The surface this nanobody covers is a helix near the start of the target chain, together with the loops and strand beside it. The target is a DRBM domain-containing protein from Clavulina sp. PMI_390, possibly just one domain of it.

Target sequence: MPFISRNLIFFHNTIAIPRSLSYDWDIVRGWDPEGQERWCVTLIIEGTHVAKGYGKDIAWAKDKACWEYCTAKGLHPPSY

Starting nanobody: QVQLQESGGGLVQAGSSLRLACAATGSIFSKLVVGWYRQAPGKQRGMVAIITGEGYTFYADSVKGRFTISRDNAKNTVYLQMNSLKPEDTATYYCHAFNISDSRRYTPKDNYWGQGTQVTVSS

Modelled complex:
């Protein structure tokens, strides 16, 4: 199945746009919690580092960071 | 550069149907996440439905089962079929498009808005 950035789309359209939130990314090459070399993406909302995601590519890592943020806030993003 | 034009709004009775259309101009339509938002007086603008270039759809809980979003990439158009309309669906409906690029920063220029079309549902 092709990768779809479901959690980024959910975050952008249901959270960021309705609340007029500014957000950004910190993108580095690094190591995930399992010790695998991955892209490490931090979601930054209004200047605050709020969630991290890891992945083999940046799009996946961004999507994971959005999932982490939404889940921590008790929001119910679509799952695959 | 993307421009969006809505059509299909109007005044209808509860239980009726309407079909909104959002026609887009620009060469990147197939890359856009396109959707509908609505805003009633005194309320925040809320997401109604969105559709990705790949055809995946997301709906607000309040419209699931009643509204269907679809896209026709050949016509650069997204439709919102609204069935079983209720008075609480009364709002200005806005078409919105978002280019899901590798931009490092969300900005207003990454988002495109239509002018809005009024939907009024009387009881």
């Amino acid at each position: 199945m092709p990768f779809i950035s479901r959690n980024l789309i959910f975050f952008h359209n249901t959270i960021a746009i309705p609340r007029s939130l500014s957000y950004d990314w910190d993108i580095v090459r690094g190591w995930d919690p399992e010790g695998q070399e991955r892209w490490c993406v931090t979601l930054i909302i209004e200047g605050t580092h709020v969630a991290k995601g890891y992945g083999k590519d940046i799009a996946w890592a961004k999507d994971k960071a959005c999932w982490e943020y939404c889940t921590a806030k008790g929001l119910h993003p679509p799952s695959y | 550069q993307v421009q969006l034009q809505e059509s299909g709004g109007g005044l209808v009775q509860a239980g009726s149907s309407l079909r909104l259309a959002c026609a887009a101009t620009g060469s990147i339509f197939s890359k856009l996440v396109v959707g509908w938002y609505r805003q009633a007086p005194g309320k925040q603008r809320g997401m109604v439905a969105i559709i990705t270039g790949e055809g995946y759809t997301f709906y607000a809980d309040s419209v699931k089962g009643r509204f269907t979003i679809s896209r026709d990439n050949a016509k650069n158009t997204v439709y919102l079929q609204m069935n079983s309309l209720k008075p609480e669906d009364t709002a200005t409906y806005y078409c919105h498009a978002f280019n899901i690029s590798d931009s490092r920063r969300y900005t207003p220029k990454d988002n495109y808005w239509g002018q809005g079309t009024q939907v009024t549902v009387s009881s």

All structures here are modeled, and the effects on binding are estimates that no experiment has tested. Numbering runs sequentially along each chain, without an antibody scheme. Mutations are always in the nanobody, and each variant is built on and compared with the best design so far, the incumbent.

## Position 111

What does Asn111 to Tyr do in CDR3?

It is predicted to be tolerated, without displacing the incumbent. Asn111 hydrogen-bonds to target His12, whereas tyrosine finds no lasting partner. The nanobody's His96 picks up a hydrogen bond to that histidine, which may offset the loss.

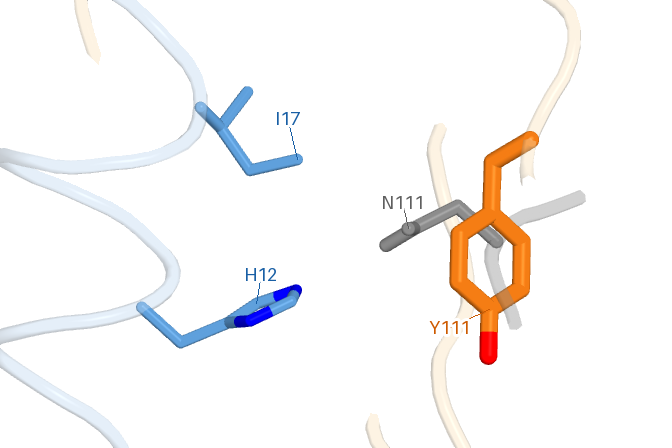
Asn111 to Tyr beside target His12 and Ile17, with the old side chain gray, the new one orange and target residues blue. In every panel, a dashed line is a polar contact in that particular model; the text follows the consensus of the predictions, so the two can differ.

## Positions 102 and 105

How do Asp102 to Glu and Arg105 to Ile fare together in CDR3?

The variant ranks worse. Asp102 only grazes target Lys62, but Arg105 forms a salt bridge with target Asp24, which isoleucine cannot make. That loss is a plausible cause, though the variant has no reliable pose.

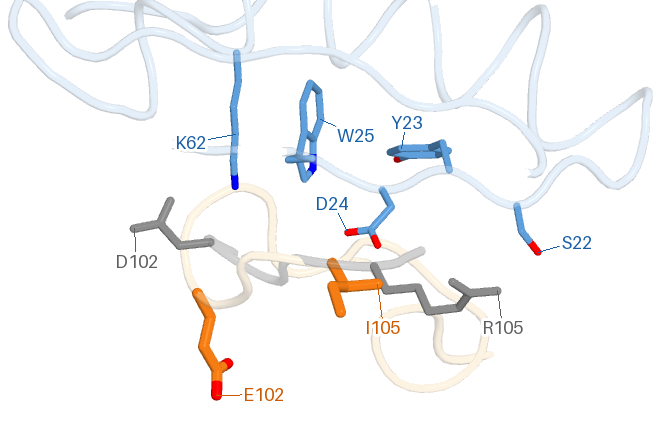
Asp102 to Glu and Arg105 to Ile, with target Asp24, Trp25 and Lys62.

## Positions 52 and 104

What follows from Thr52 to Ser in CDR2 with Arg104 to Gly in CDR3?

The calculation favors the pair, and both are carried forward. Thr52 brushes target Ile9, while serine lightly meets target Ile4 too. Arg104 hardly reaches target Trp25, but glycine hydrogen-bonds to it through the backbone. The nanobody's Phe58 also trades target Arg6 for target Phe10. This comparison alone cannot apportion the credit.

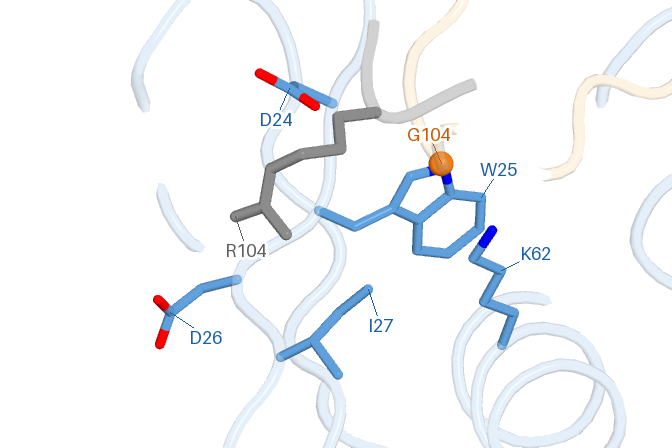
Arg104 to Gly, with target Asp24, Trp25 and Lys62.

## Methionine at 104

Does Gly104 to Met matter?

It scores about level with the incumbent, so glycine stays. The backbone hydrogen bond switches from target Trp25 to target Lys62, perhaps an even exchange.

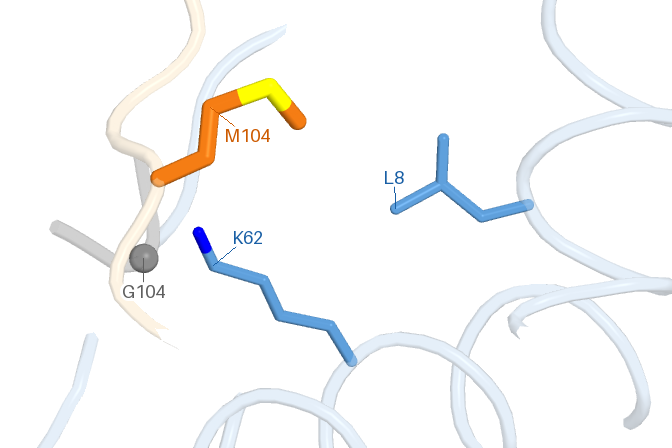
Gly104 to Met near target Leu8 and Lys62, with the old binder laid onto the new pose.

## Position 56

What is the effect of Tyr56 to Glu in CDR2?

It is predicted to impair binding. Tyrosine lies against target Ile4, Arg6 and Ile9, while glutamate meets only target Phe3. The nanobody's Glu54 and Phe58 also lose their contacts with target Ile4 and Phe10, respectively. A charged side chain seems a poor substitute for a broad ring on this largely nonpolar patch.

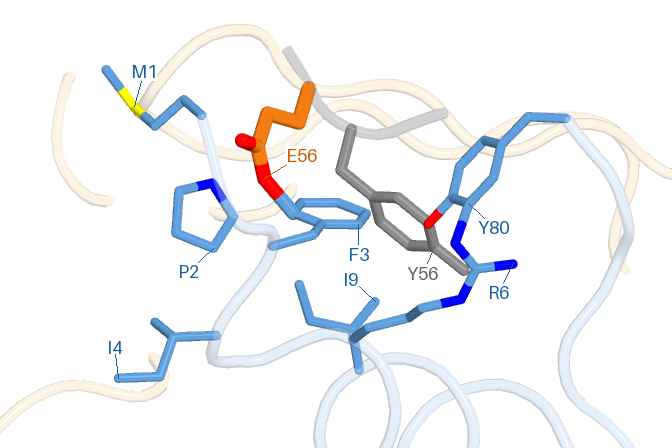
Tyr56 to Glu, with target Phe3, Ile4, Arg6 and Ile9.

## Positions 100 and 105

How does CDR3 take Ile100 to Tyr with Arg105 to Phe?

This variant scores below the incumbent. Position 100 gives up nonpolar contact with target Ile9 for a hydrogen bond to target Ser5. Position 105 leaves its salt bridge with target Asp24 to rest on target Tyr23. The new contacts apparently fail to repay the old, though either mutation could be responsible.

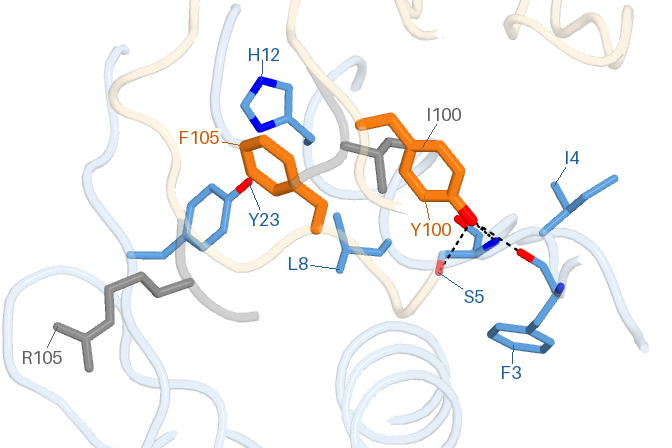
Ile100 to Tyr and Arg105 to Phe near target Ser5 and Tyr23, with the old binder laid onto the new pose.

## Positions 56 and 105

What about Tyr56 to Phe with Arg105 to Thr?

The calculation disfavors them and yields no dependable pose. Phenylalanine keeps the ring that covers target Ile4, Arg6 and Ile9 but lacks the hydroxyl, while threonine lacks the charge that pairs with target Asp24. Their effects cannot be separated.

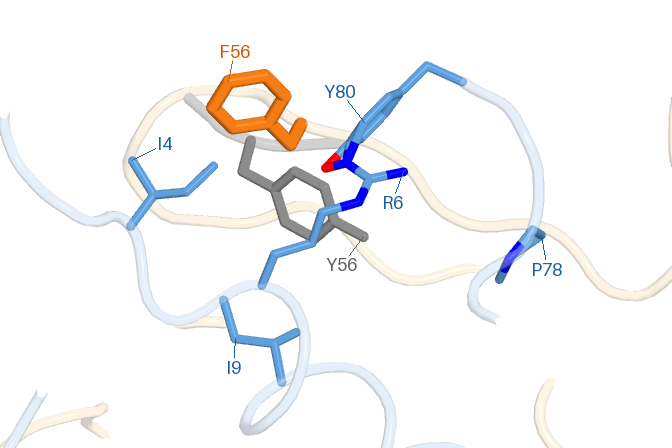
Tyr56 to Phe, with target Ile4, Arg6 and Ile9.

## Positions 98 and 104

Where do Phe98 to Thr and Gly104 to Gln, both in CDR3, leave the design?

It ranks worse, and its placement is uncertain. In the incumbent, Phe98 rests against target His12 and Gly104 bonds to target Trp25. Since methionine is tolerated at 104, the missing ring is the likelier cause, though this is unproven.

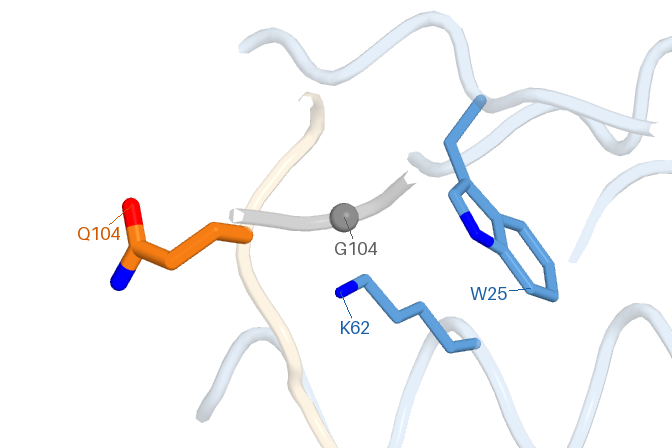
Gly104 to Gln near target Trp25 and Lys62, with the variant laid onto the earlier pose.

## Position 53

Does Gly53 to Ser in CDR2 make a difference?

It is predicted to be damaging. Neither residue keeps a contact with the target, so the interface offers no explanation. Glycine may allow a loop shape that serine strains.

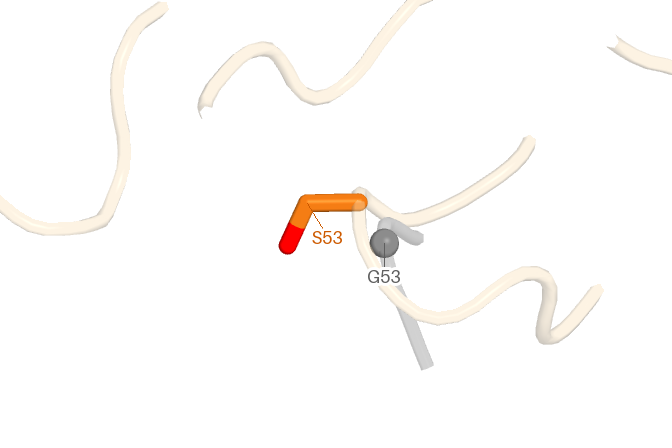
Gly53 to Ser, with no target residue close enough to draw.

## Positions 30 and 52

What comes of Ser30 to Asp in CDR1 with Ser52 to Thr?

The pair scores below the incumbent. Ser30 has no stable target partner, and Ser52 only skims target Ile4 and Ile9. With no trustworthy pose for the variant, contacts leave the decline unexplained.

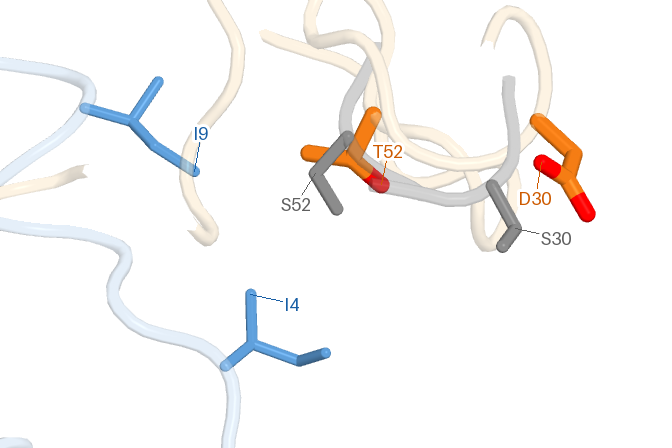
Ser30 to Asp and Ser52 to Thr, with target Ile4 and Ile9.

## Position 105

How does Arg105 to Asn fare alone?

It ranks worse, with no well-defined pose. Asparagine is short and neutral, so it probably cannot replace arginine's packing and charge pairing with target Asp24. This single mutation supports the suspicion that losing Arg105 contributes to the earlier paired declines.

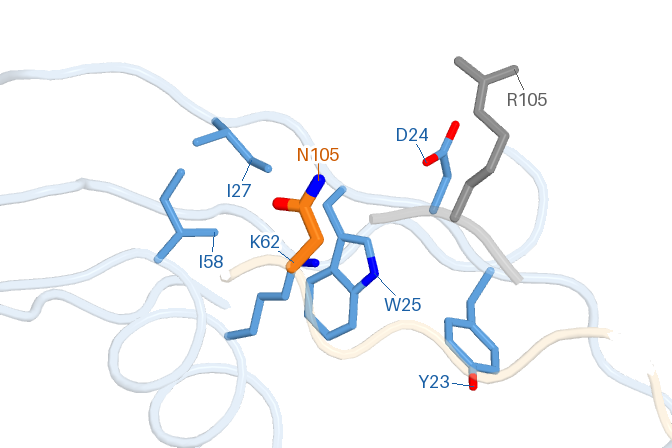
Arg105 to Asn near target Tyr23, Asp24 and Trp25, with the variant laid onto the earlier pose.

## Arginine at 104

What happens with Gly104 to Arg, which restores the starting residue?

It ranks better and becomes the incumbent. The backbone bond to target Trp25 gives way to glancing contact with target Asp24 and Trp25, which does not explain the gain. The design now differs from the start only by Thr52 to Ser, so the earlier improvement can be credited to serine.

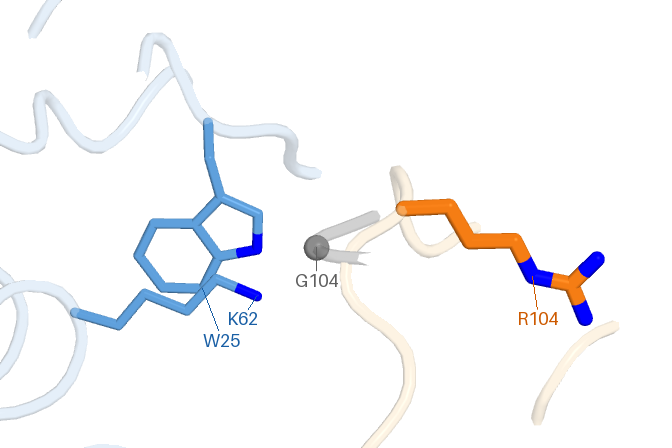
Gly104 to Arg, with target Trp25 and Lys62.

## Positions 98 and 107

What do Phe98 to Gln and Thr107 to Asn do in CDR3?

They score far below the incumbent. Phe98 lies against target Leu8 and His12, whereas glutamine keeps only the histidine, adding a hydrogen bond. Position 107 grazes target Ser22 either way. The pose shifts: framework Tyr37 and Met47 gain contacts, but the nanobody's Val33, Glu54 and Tyr56 lose target Ile9, Ile4 and Arg6, respectively. The ring may help seat the nanobody on the helix, although it is not changed alone.

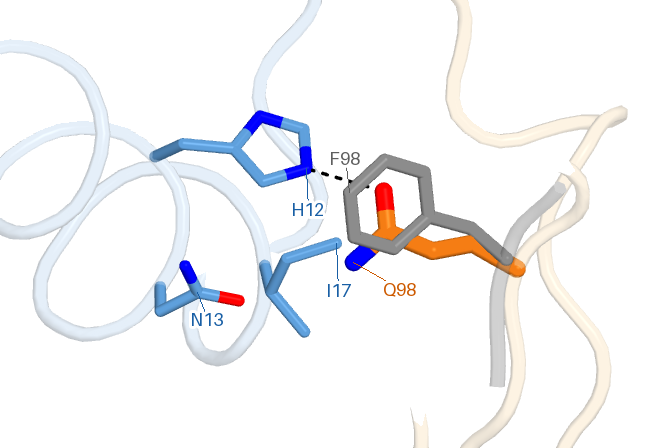
Phe98 to Gln near target His12, Asn13 and Ile17, with the old binder laid onto the new pose.

## Aspartate at 111

How does Asn111 to Asp compare?

It is predicted to improve binding and is carried forward. Both residues hydrogen-bond to target His12 and lie against target Ile17. A carboxylate of nearly the same shape may strengthen that bond, especially if the histidine carries some positive charge. The earlier tolerance of tyrosine suggests that the original bond is replaceable.

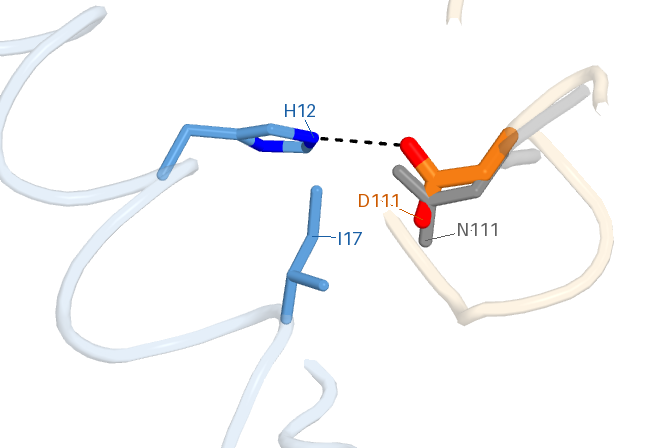
Asn111 to Asp, with target His12 and Ile17.

## Position 107

Does Thr107 to Leu change the ranking?

It ranks about the same, and threonine stays. Either side chain just brushes target Ser22. The nanobody's Pro108 gains contact with target Leu21 and Ser22 while its Asp111 loses target Ile17, changes that may cancel.

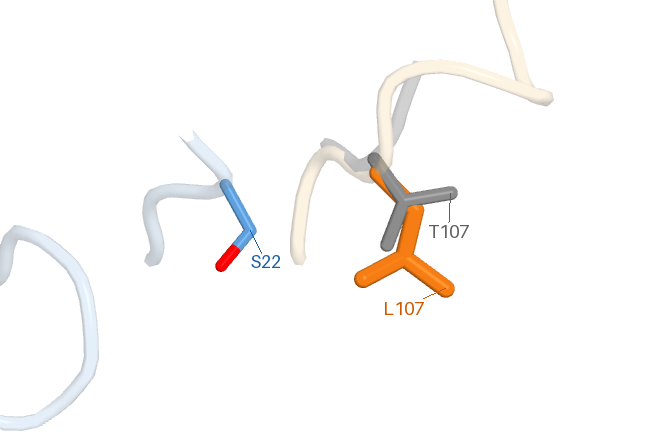
Thr107 to Leu, with target Ser22.

## Positions 52 and 96

What results from Ser52 to Ile in CDR2 with His96 to Leu in CDR3?

The calculation strongly disfavors them. Isoleucine presses on target Ile9, which serine only skims, and leucine retains histidine's contact with target Ile17. Framework Tyr37 now leans on target Asn13 but loses its bond to that residue's backbone, and the nanobody's Asp111 parts from target Ile17. Added bulk at 52 or lost polarity at 96 could disturb the fit.

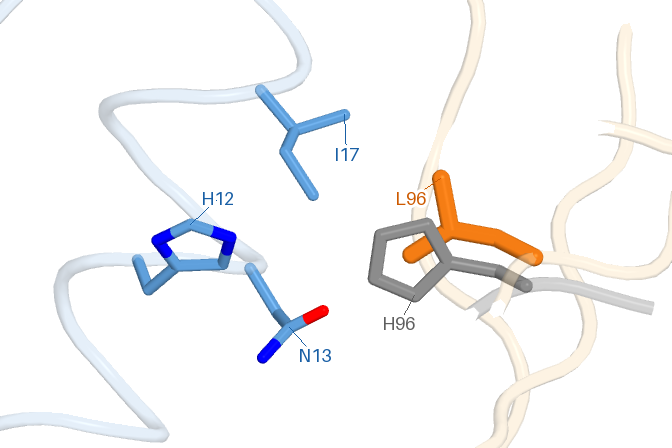
His96 to Leu, with target His12, Asn13 and Ile17.

## Positions 105 and 108

How do Arg105 to His and Pro108 to Tyr fare in CDR3?

Together they are predicted to impair binding. Histidine stays against target Asp24 and hydrogen-bonds to it, and the nanobody's Arg104 and Thr107 gain bonds to target Trp25 and Ser22. However, tyrosine loses proline's contact with target Ser20, and the nanobody's Asp111 loses target Ile17. Lost packing or loop rigidity may outweigh the added bonds.

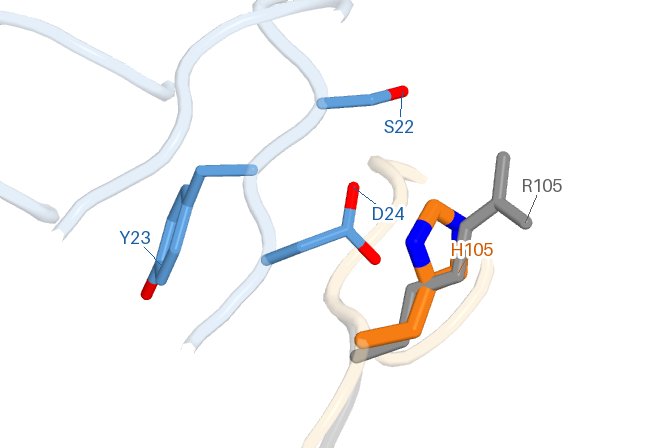
Arg105 to His, with target Ser22, Tyr23 and Asp24.

## Positions 52 and 56

How does CDR2 respond to Ser52 to Asp with Tyr56 to Phe?

The variant ranks far worse. Aspartate sits against target Ile9, plausibly a costly setting for a charge. Phe56 keeps target Arg6 but loses target Phe3 and Ile9, while the nanobody's Ile100 gains target Ser5. Either mutation may contribute to the decline.

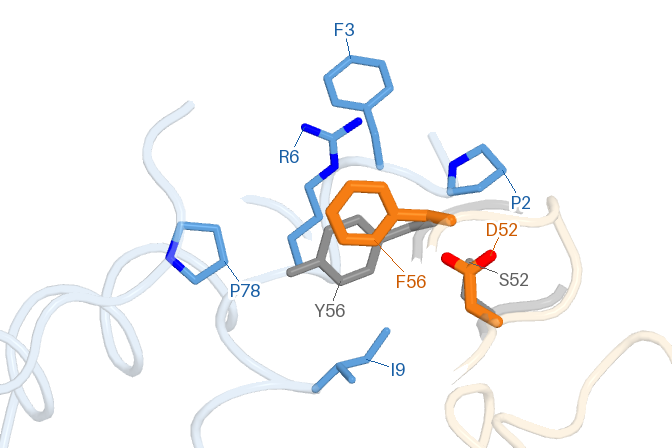
Ser52 to Asp and Tyr56 to Phe, with target Phe3, Arg6 and Ile9.

## The resulting design

Which design comes out on top?

The nanobody carrying Thr52 to Ser and Asn111 to Asp ranks far better than the start, with a moderately confident predicted interface.

Final sequence: QVQLQESGGGLVQAGSSLRLACAATGSIFSKLVVGWYRQAPGKQRGMVAIISGEGYTFYADSVKGRFTISRDNAKNTVYLQMNSLKPEDTATYYCHAFNISDSRRYTPKDDYWGQGTQVTVSS

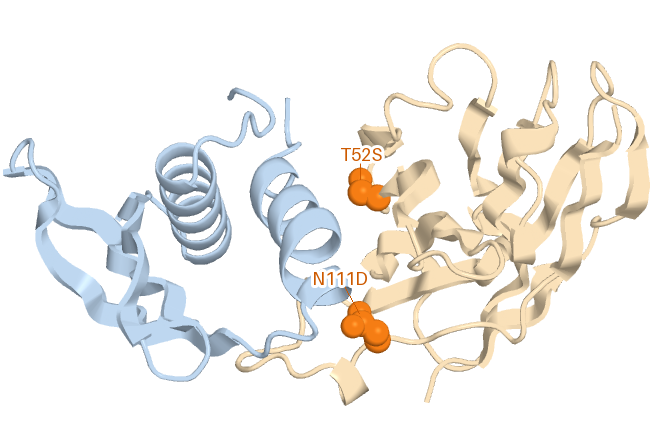
The final complex, with the target pale blue, the binder pale orange and the side chains that differ from the start as orange spheres.

What does this target want from a binder?

The predictions favor nonpolar cover along the helix and its preceding loop: the nanobody's aromatic Tyr56 over target Phe3, Arg6 and Ile9, its Ile100 against target Leu8 and Ile9, and its Phe98 on target His12. The nanobody's Tyr37, His96 and Trp113 surround target Ile17, and its Tyr37 and Tyr106 hydrogen-bond to target Asn13 and the target Tyr23 backbone, respectively, though none of these four is varied alone.

They also favor, in the nanobody, aspartate at 111 facing target His12, arginine at 105 beside target Asp24, a small serine at 52 and glycine at 53. Positions 104 and 107 allow some variation, with arginine preferred at 104. The calculation argues against glutamate at 56 and replacing Arg105. On the weaker evidence of paired mutations, it also argues against bulk or charge at 52 and trading the ring at 98 for a polar side chain.